The target is Prp, a ribosomal processing cysteine protease from Heliobacteriaceae, and the sequence shown may be one domain of the protein. The binder is a 94-residue minibinder.

Target sequence: MVKVTVYVDERQRILGFQALGHAGAAPRGQDVVCAGVSALTLSAVNGLEHFLGAEATEVSAPKPGNLSCLLRDPLAPEAAQTAQIILETMVLGLQQIAEVYPPFLHVEKRRCVPC

Starting binder sequence: SSSNEQIAALAIIFNAVVKGFLYANGGKSPDPELLEKFLKNLKKTFKSAFGDALDEVFERMEDFLKKAKDMSPEEVLKEIDELAKELLEEAKKS

The two are predicted to dock like this:
Amino acid sequence: MVKVTVYVDERQRILGFQALGHAGAAPRGQDVVCAGVSALTLSAVNGLEHFLGAEATEVSAPKPGNLSCLLRDPLAPEAAQTAQIILETMVLGLQQIAEVYPPFLHVEKRRCVPC
Amino acid sequence: SSSNEQIAALAIIFNAVVKGFLYANGGKSPDPELLEKFLKNLKKTFKSAFGDALDEVFERMEDFLKKAKDMSPEEVLKEIDELAKELLEEAKKS
């Protein structure tokens, strides 16, 4: 099972995320979920870096199938809004994948104060 | 996984990312270089996992991005939804 944890604040704004289990040789029925989660999460990281610059995020990928991304504080209001659009669209895509492939992806929101 | 499952995942991903970048760009068409980088990475990920079976789908996505340069943002949103619907319906037919 691939797991994505989305870290949110008290106002439900996304602070970051961690994706686990989305890389390497995947069992049958999980392989497409691994590819999809990899594509969505990396695209979100690349989008955040493109629009906000690399200094706006802290990205860690210590091993294949373990990616985390945290927004750095503080962000200007426009940058914060842009970050939320990118991250919320990533979450919507992940939720759609989880609906199509239910046993293979779990997406959850977790309040994190502090992350 | 089947090629139909792979097509369904590609439809979801392409639709979500193009829209996300469009909305992140203030509702204006995204920088073509950003979209090209995204598609290149998407192709690399799926070809590494599944080989070349999806090349026709990637050609359709490439053609979409070329045409999108001449579309309004509203047309991009409409046409990306239509492409996703077509791919998802194709994924169901077998």

The site is mostly helical. One stretch of the target runs from Asp31 and Val32 past Ser43 to His50 and Phe51, and another runs from Ile86 past Ile97 toward Tyr101 in a loop. The binder's first helix meets both stretches, while its second lies along the former.

All structures and binding effects described here are computed, and none is measured. Each variant is built on, and compared with, the best design so far, called the incumbent.

## Positions 1 and 34

Variant Ser1Tyr/Leu34Asn is predicted to be strongly affinity-lowering. In the starting binder, the terminal Ser1 hydrogen-bonds to target Asp31 and touches Val32, while Leu34, in the second helix, rests against target His50 and Phe51. The variant cannot be placed reliably on the target, so its contacts are unknown. Losing either the polar anchor or the nonpolar patch could be costly, and this pair cannot separate the two.

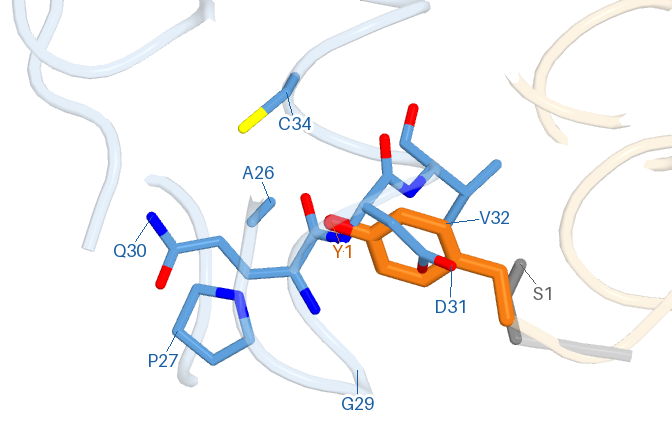
Ser1Tyr, laid onto the earlier design's pose, near target Asp31 and Val32, with the old side chain gray, the new one orange and target residues blue. In every panel, a dashed line is a polar contact in that particular model; only those that persist from model to model count as bonds in the text.

## Phenylalanine at position 5

The computed outcome of Glu5Phe is a loss of binding to the target. Glu5, early in the binder's first helix, lies against target Tyr101 and shares a backbone hydrogen bond with it. With phenylalanine there, no dependable model of the complex emerges. A rigid ring may be hard to accommodate, but no contacts are available to confirm this.

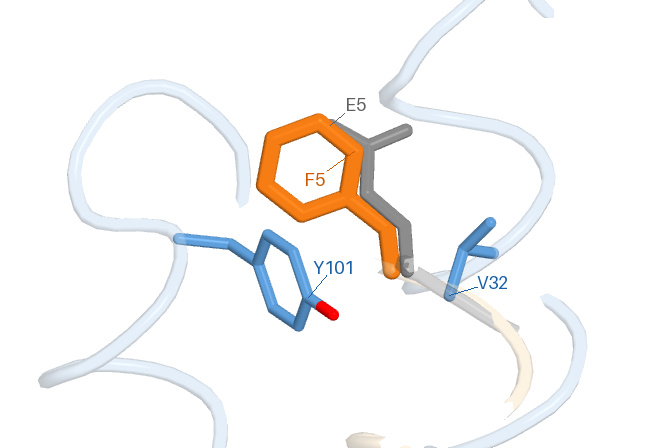
Glu5Phe beside target Val32 and Tyr101.

## Valine at position 12

Set against the incumbent, Ile12Val is expected to bind more weakly. Ile12, in the binder's first helix, spans target Gly93, Gln96 and Ile97, whereas valine reaches only Gln96. Valine keeps the branching but is one carbon shorter, which probably leaves this surface incompletely covered.

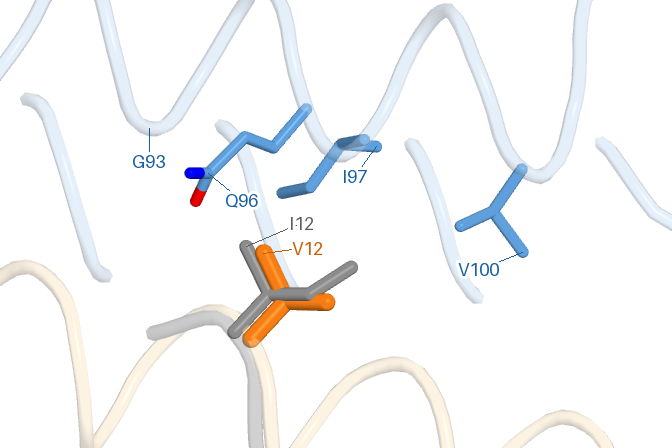
Ile12Val with target Gly93, Gln96, Ile97 and Val100.

## Methionine at position 20

Predicted binding by the Gly20Met variant far surpasses that of the incumbent. Gly20, in the binder's first helix, has no side chain and only grazes target Ile85 and Thr89. Methionine extends to target Ala44, Ile86, Thr89 and Met90, bridging both stretches of the site. Its flexible, nonpolar chain seems to fill a vacant hollow, outweighing the loss of binder contacts with target Leu40, Gly47 and His50. Gly20Met is carried forward.

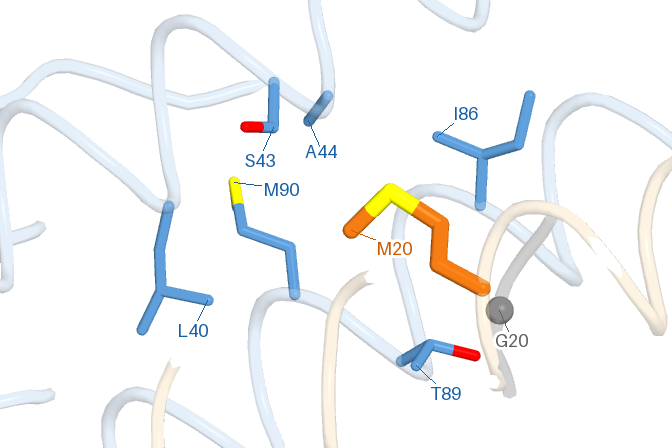
Gly20Met among target Ala44, Ile86, Thr89 and Met90.

## Positions 12 and 34

Variant Ile12Leu/Leu34Phe is modelled as sharply affinity-lowering. At binder position 12, leucine retains target Gln96 and Ile97 and adds Val100. At position 34, phenylalanine keeps target His50 but loses Phe51. Elsewhere, binder Ser1 and Thr45 lose their packing while other contacts form. Both replacements stay hydrophobic, so altered shape is a plausible cause, though neither can be blamed individually.

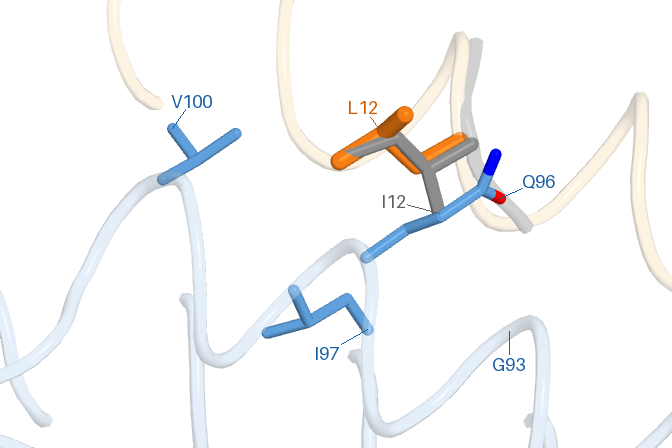
Ile12Leu with target Gly93, Gln96, Ile97 and Val100.

## Tyrosine at position 1

The predicted outcome of Ser1Tyr alone is weaker binding. Binder Ser1's hydrogen bonds to target Asp31 and its contact with Val32 give way to a tyrosine that leans on and hydrogen-bonds to target Arg28. The small serine apparently suits the acidic Asp31, and the new partner does not compensate. Because the incumbent has changed, this result cannot apportion the earlier loss with Ser1Tyr/Leu34Asn.

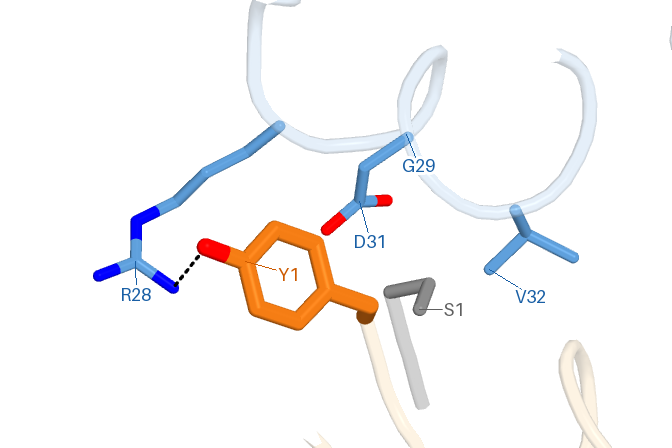
Ser1Tyr near target Arg28, Asp31 and Val32.

## Asparagine at position 17

Compared with the incumbent, Val17Asn is expected to bind much more weakly. Val17, in the middle of the binder's first helix, sits against target Ser43. Asparagine hydrogen-bonds to that serine instead, and binder Ile13 regains target Leu40. An amide sheds water on entering an interface, and the new bond probably fails to repay that cost and the loss of valine's close fit.

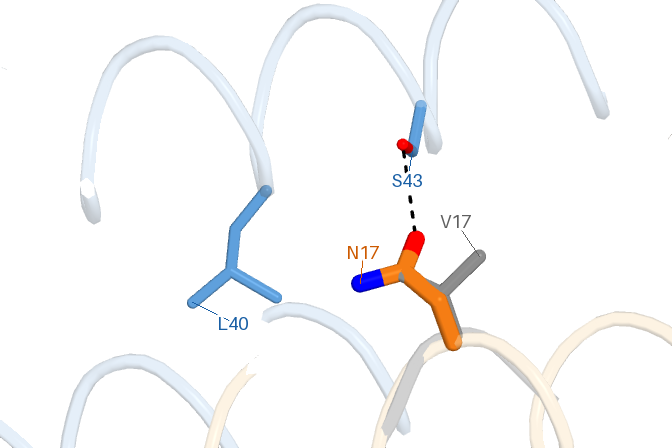
Val17Asn beside target Leu40 and Ser43.

## Leucine at position 5

Computed binding by the Glu5Leu variant trails that of the incumbent by a wide margin. Leucine preserves both the packing and the backbone hydrogen bond with target Tyr101. The difference appears at the binder's terminus, where Ser1 lets go of target Asp31 and Val32 and Ser2 meets target Arg28. Leucine may disturb that end without gaining any partner of its own, although this hardly explains the size of the loss.

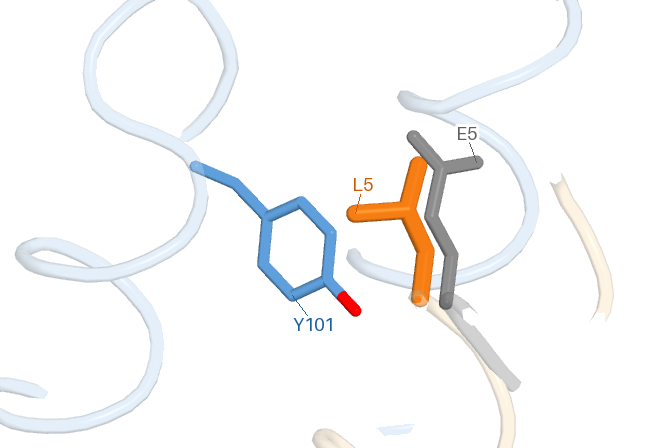
Glu5Leu next to target Tyr101.

## Phenylalanine at position 17

Variant Val17Phe is predicted to lower affinity greatly. Where binder Val17 fits against target Ser43, the much larger ring leaves the complex without a trustworthy arrangement. Crowding is a reasonable guess. Together with Val17Asn, the result suggests that this position needs a side chain that is both compact and nonpolar.

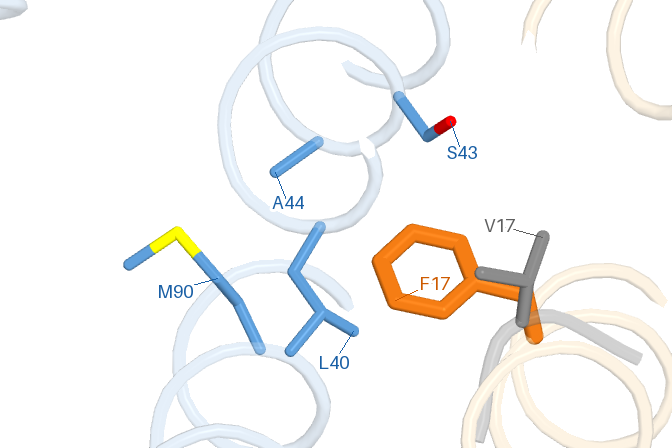
Val17Phe with target Leu40, Ser43, Ala44 and Met90.

## Isoleucine at position 9

The modelled outcome of Ala9Ile is a gain in binding to the target. Ala9, in the binder's first helix, scarcely reaches target Val32 and Tyr101. Isoleucine presses against both and adds Ile97, probably filling a hydrophobic gap. Binder Gln6 also gains target Val32, Ile13 shifts from target Ala39 to Leu40, and Thr45 leaves target Ala35. Ala9Ile joins Gly20Met in the incumbent.

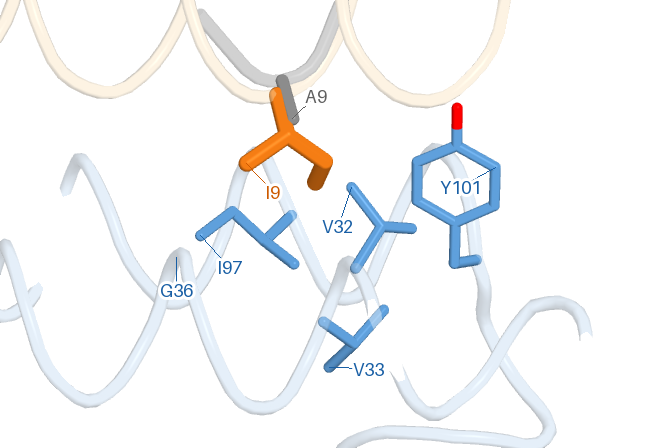
Ala9Ile among target Val32, Ile97 and Tyr101.

## Positions 23 and 50

Tyr23Lys/Phe50Met and the incumbent are expected to bind about equally. Binder position 23 only brushes target Ile85 with either side chain. Phe50, in the second helix, covers target Asp31, Val32 and Ala35, while methionine keeps just Val32. Binder Thr45 and Phe46 pick up target Ala35 and Gly36, perhaps offsetting this and the lost contacts with target Leu40 and His50. Neither replacement is kept.

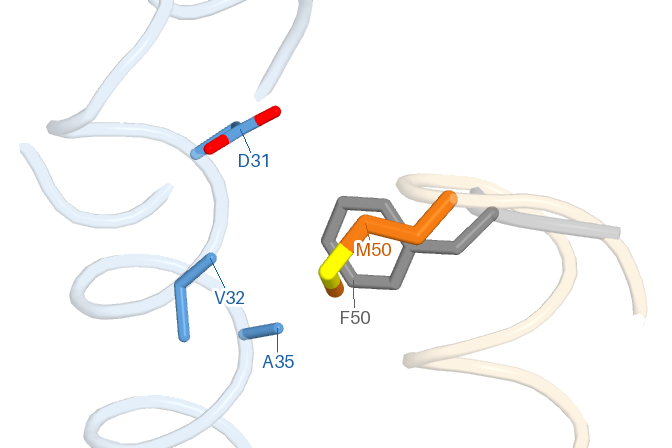
Phe50Met beside target Asp31, Val32 and Ala35.

## Arginine at position 5

Predicted binding by the Glu5Arg variant falls short of the incumbent's. Arginine still lies against target Tyr101 but lacks the backbone hydrogen bond. Binder Ser1 loses a hydrogen bond to target Asp31 and its contact with Val32, and Ile13 leaves target Leu40. Reversing the charge seems to bring no new partner in exchange.

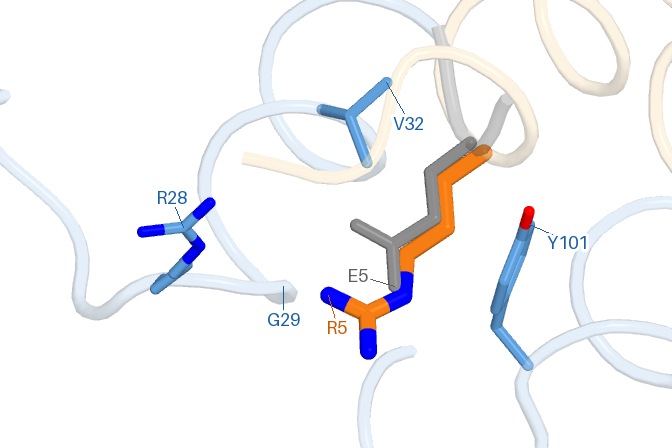
Glu5Arg near target Arg28, Gly29, Val32 and Tyr101.

## Positions 20 and 38

Variant Met20Ile/Phe38Leu is computed to be heavily affinity-lowering. Isoleucine at binder position 20 retains target Ile86, Thr89 and Met90 but misses Ala44. In the second helix, Phe38 only skims target Ser43, and leucine has no lasting target contact. Binder Phe21 and Tyr23 gain contacts, while binder Asp31 loses its hydrogen bond to target His50. Isoleucine may fill the hollow less deeply, but the smaller residue at 38 could also weaken the binder's own packing.

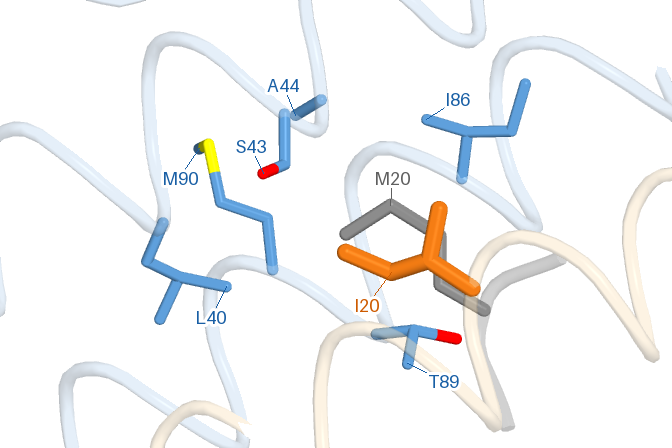
Met20Ile among target Ala44, Ile86, Thr89 and Met90.

## Positions 38 and 50

The expected outcome of Phe38Tyr/Phe50Tyr is a large loss of binding. Each replacement adds a hydroxyl to a ring in the binder's second helix. Tyr38 settles against target Ser43, while binder Phe21 loses that contact. Tyr50 hydrogen-bonds to target Asp31 but gives up the packing on Asp31, Val32 and Ala35. Contacts with target Leu40 and His50 also lapse. The hydroxyls may disrupt nonpolar packing, though their separate effects are unresolved.

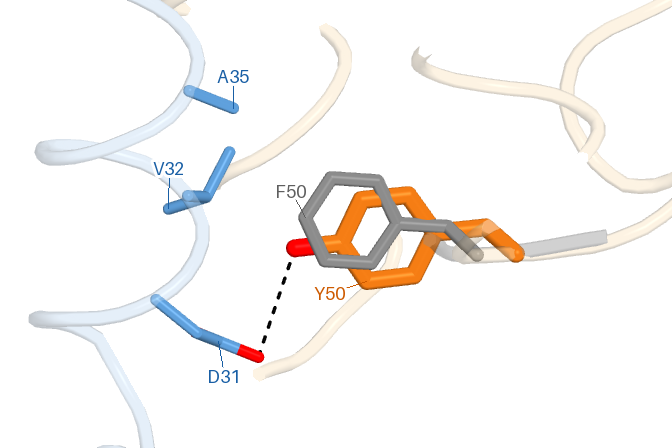
Phe50Tyr beside target Asp31, Val32 and Ala35.

## Positions 5 and 13

Against the incumbent, Glu5Met/Ile13Ala is predicted to bind more tightly. Methionine at binder position 5 drops the backbone hydrogen bond but extends beyond target Tyr101 to Gly29, Val32 and Phe104. Further along the first helix, Ile13 rests on target Gly36 and Leu40, whereas alanine hardly meets Ala39 and Leu40. Binder Ala8 gains target Tyr101, although Ser1 loosens and the hydrogen bond to target His50 is lost.

Methionine's slender nonpolar chain may reach where leucine and arginine do not, and alanine may let the helix settle. Neither is tested alone, so the gain belongs to the pair, and both are carried forward.

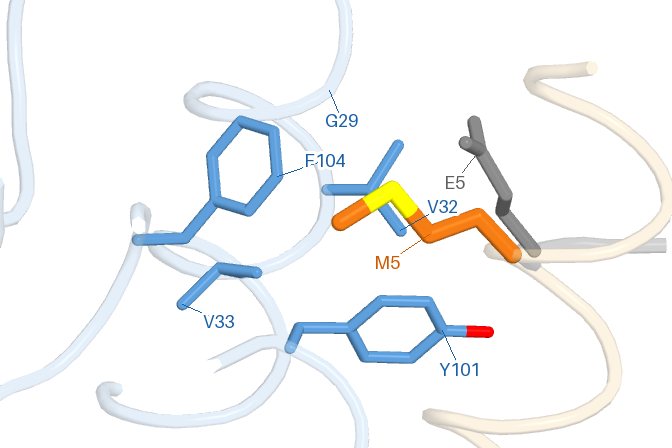
Glu5Met among target Gly29, Val32, Tyr101 and Phe104.

## Leucine at position 6

Modelled binding by the Gln6Leu variant is weaker than the incumbent's. Glutamine and leucine at this position in the binder's first helix both touch target Val32, and no other contact changes. The contacts therefore leave the loss unexplained.

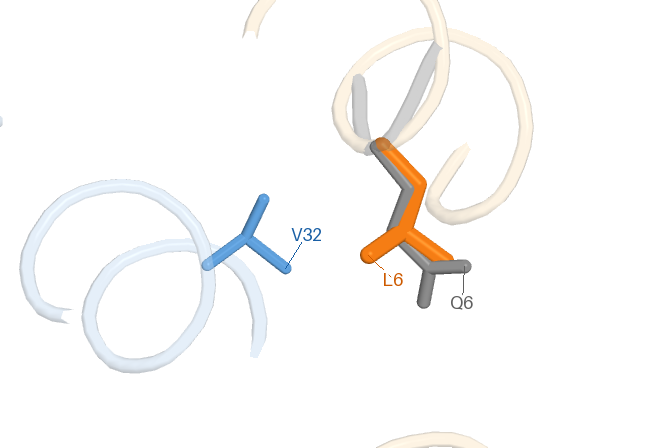
Gln6Leu next to target Val32.

## Leucine at position 2

Variant Ser2Leu is predicted to be affinity-preserving. Ser2, at the start of the binder's first helix, makes only glancing contact with target Val32. Leucine rests on target Arg28 and Val32, and binder Met20 gains target Ser43. Packing at this peripheral position seems to add little, and the incumbent stands.

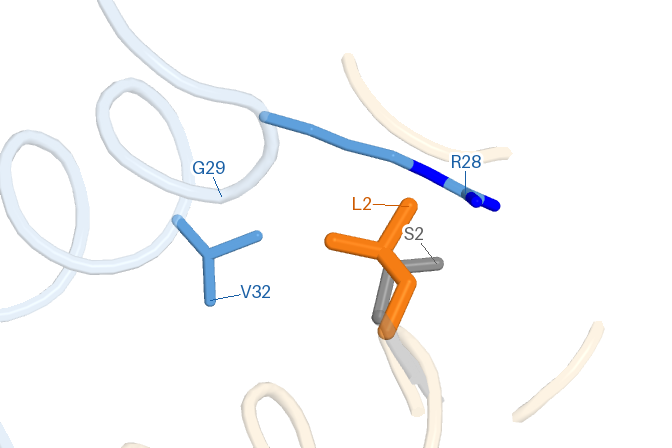
Ser2Leu near target Arg28, Gly29 and Val32.

## What the target asks of a binder

The best design carries Glu5Met/Ala9Ile/Ile13Ala/Gly20Met. Its interface is modelled with confidence, and its predicted binding is far better than that of the starting design.

Final binder sequence: SSSNMQIAILAIAFNAVVKMFLYANGGKSPDPELLEKFLKNLKKTFKSAFGDALDEVFERMEDFLKKAKDMSPEEVLKEIDELAKELLEEAKKS

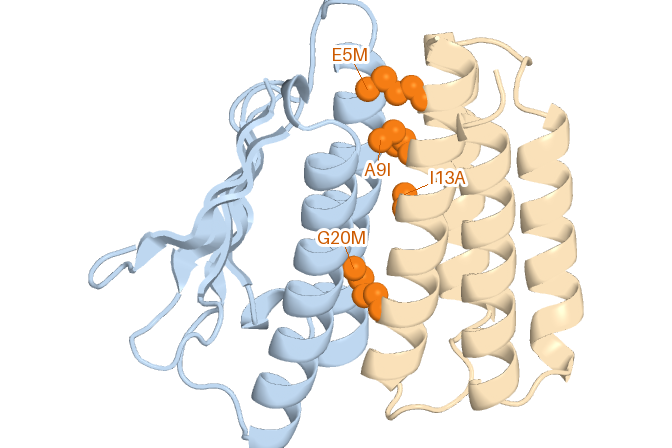
The whole final complex, with the target pale blue, the binder pale orange and side chains that differ from the start as orange spheres.

The predictions favor a first helix whose nonpolar side chains match the space available. Binder position 20 gives the largest gain, with a long, flexible methionine reaching target Ala44, Ile86, Thr89 and Met90. Isoleucine suits position 9, between target Val32, Ile97 and Tyr101, and position 12, against target Gly93, Gln96 and Ile97. Position 17 prefers compact valine opposite target Ser43. Methionine at 5, reaching target Tyr101 and Phe104, is favored together with alanine at 13.

Binder Ala24, Asn25 and Leu34 cover target Phe51, and Thr45, Phe46 and Phe50 cover the region from target Asp31 to Ala35. Leu34 and Phe38 are best retained, although the evidence comes only from paired replacements.

The predictions disfavor tyrosine at binder position 1, phenylalanine, leucine or arginine at 5, leucine at 6, valine at 12, and asparagine or phenylalanine at 17. New hydrogen bonds do not rescue variants that give up close packing, and added hydrophobicity appears to help only where the side chain fits an unfilled space.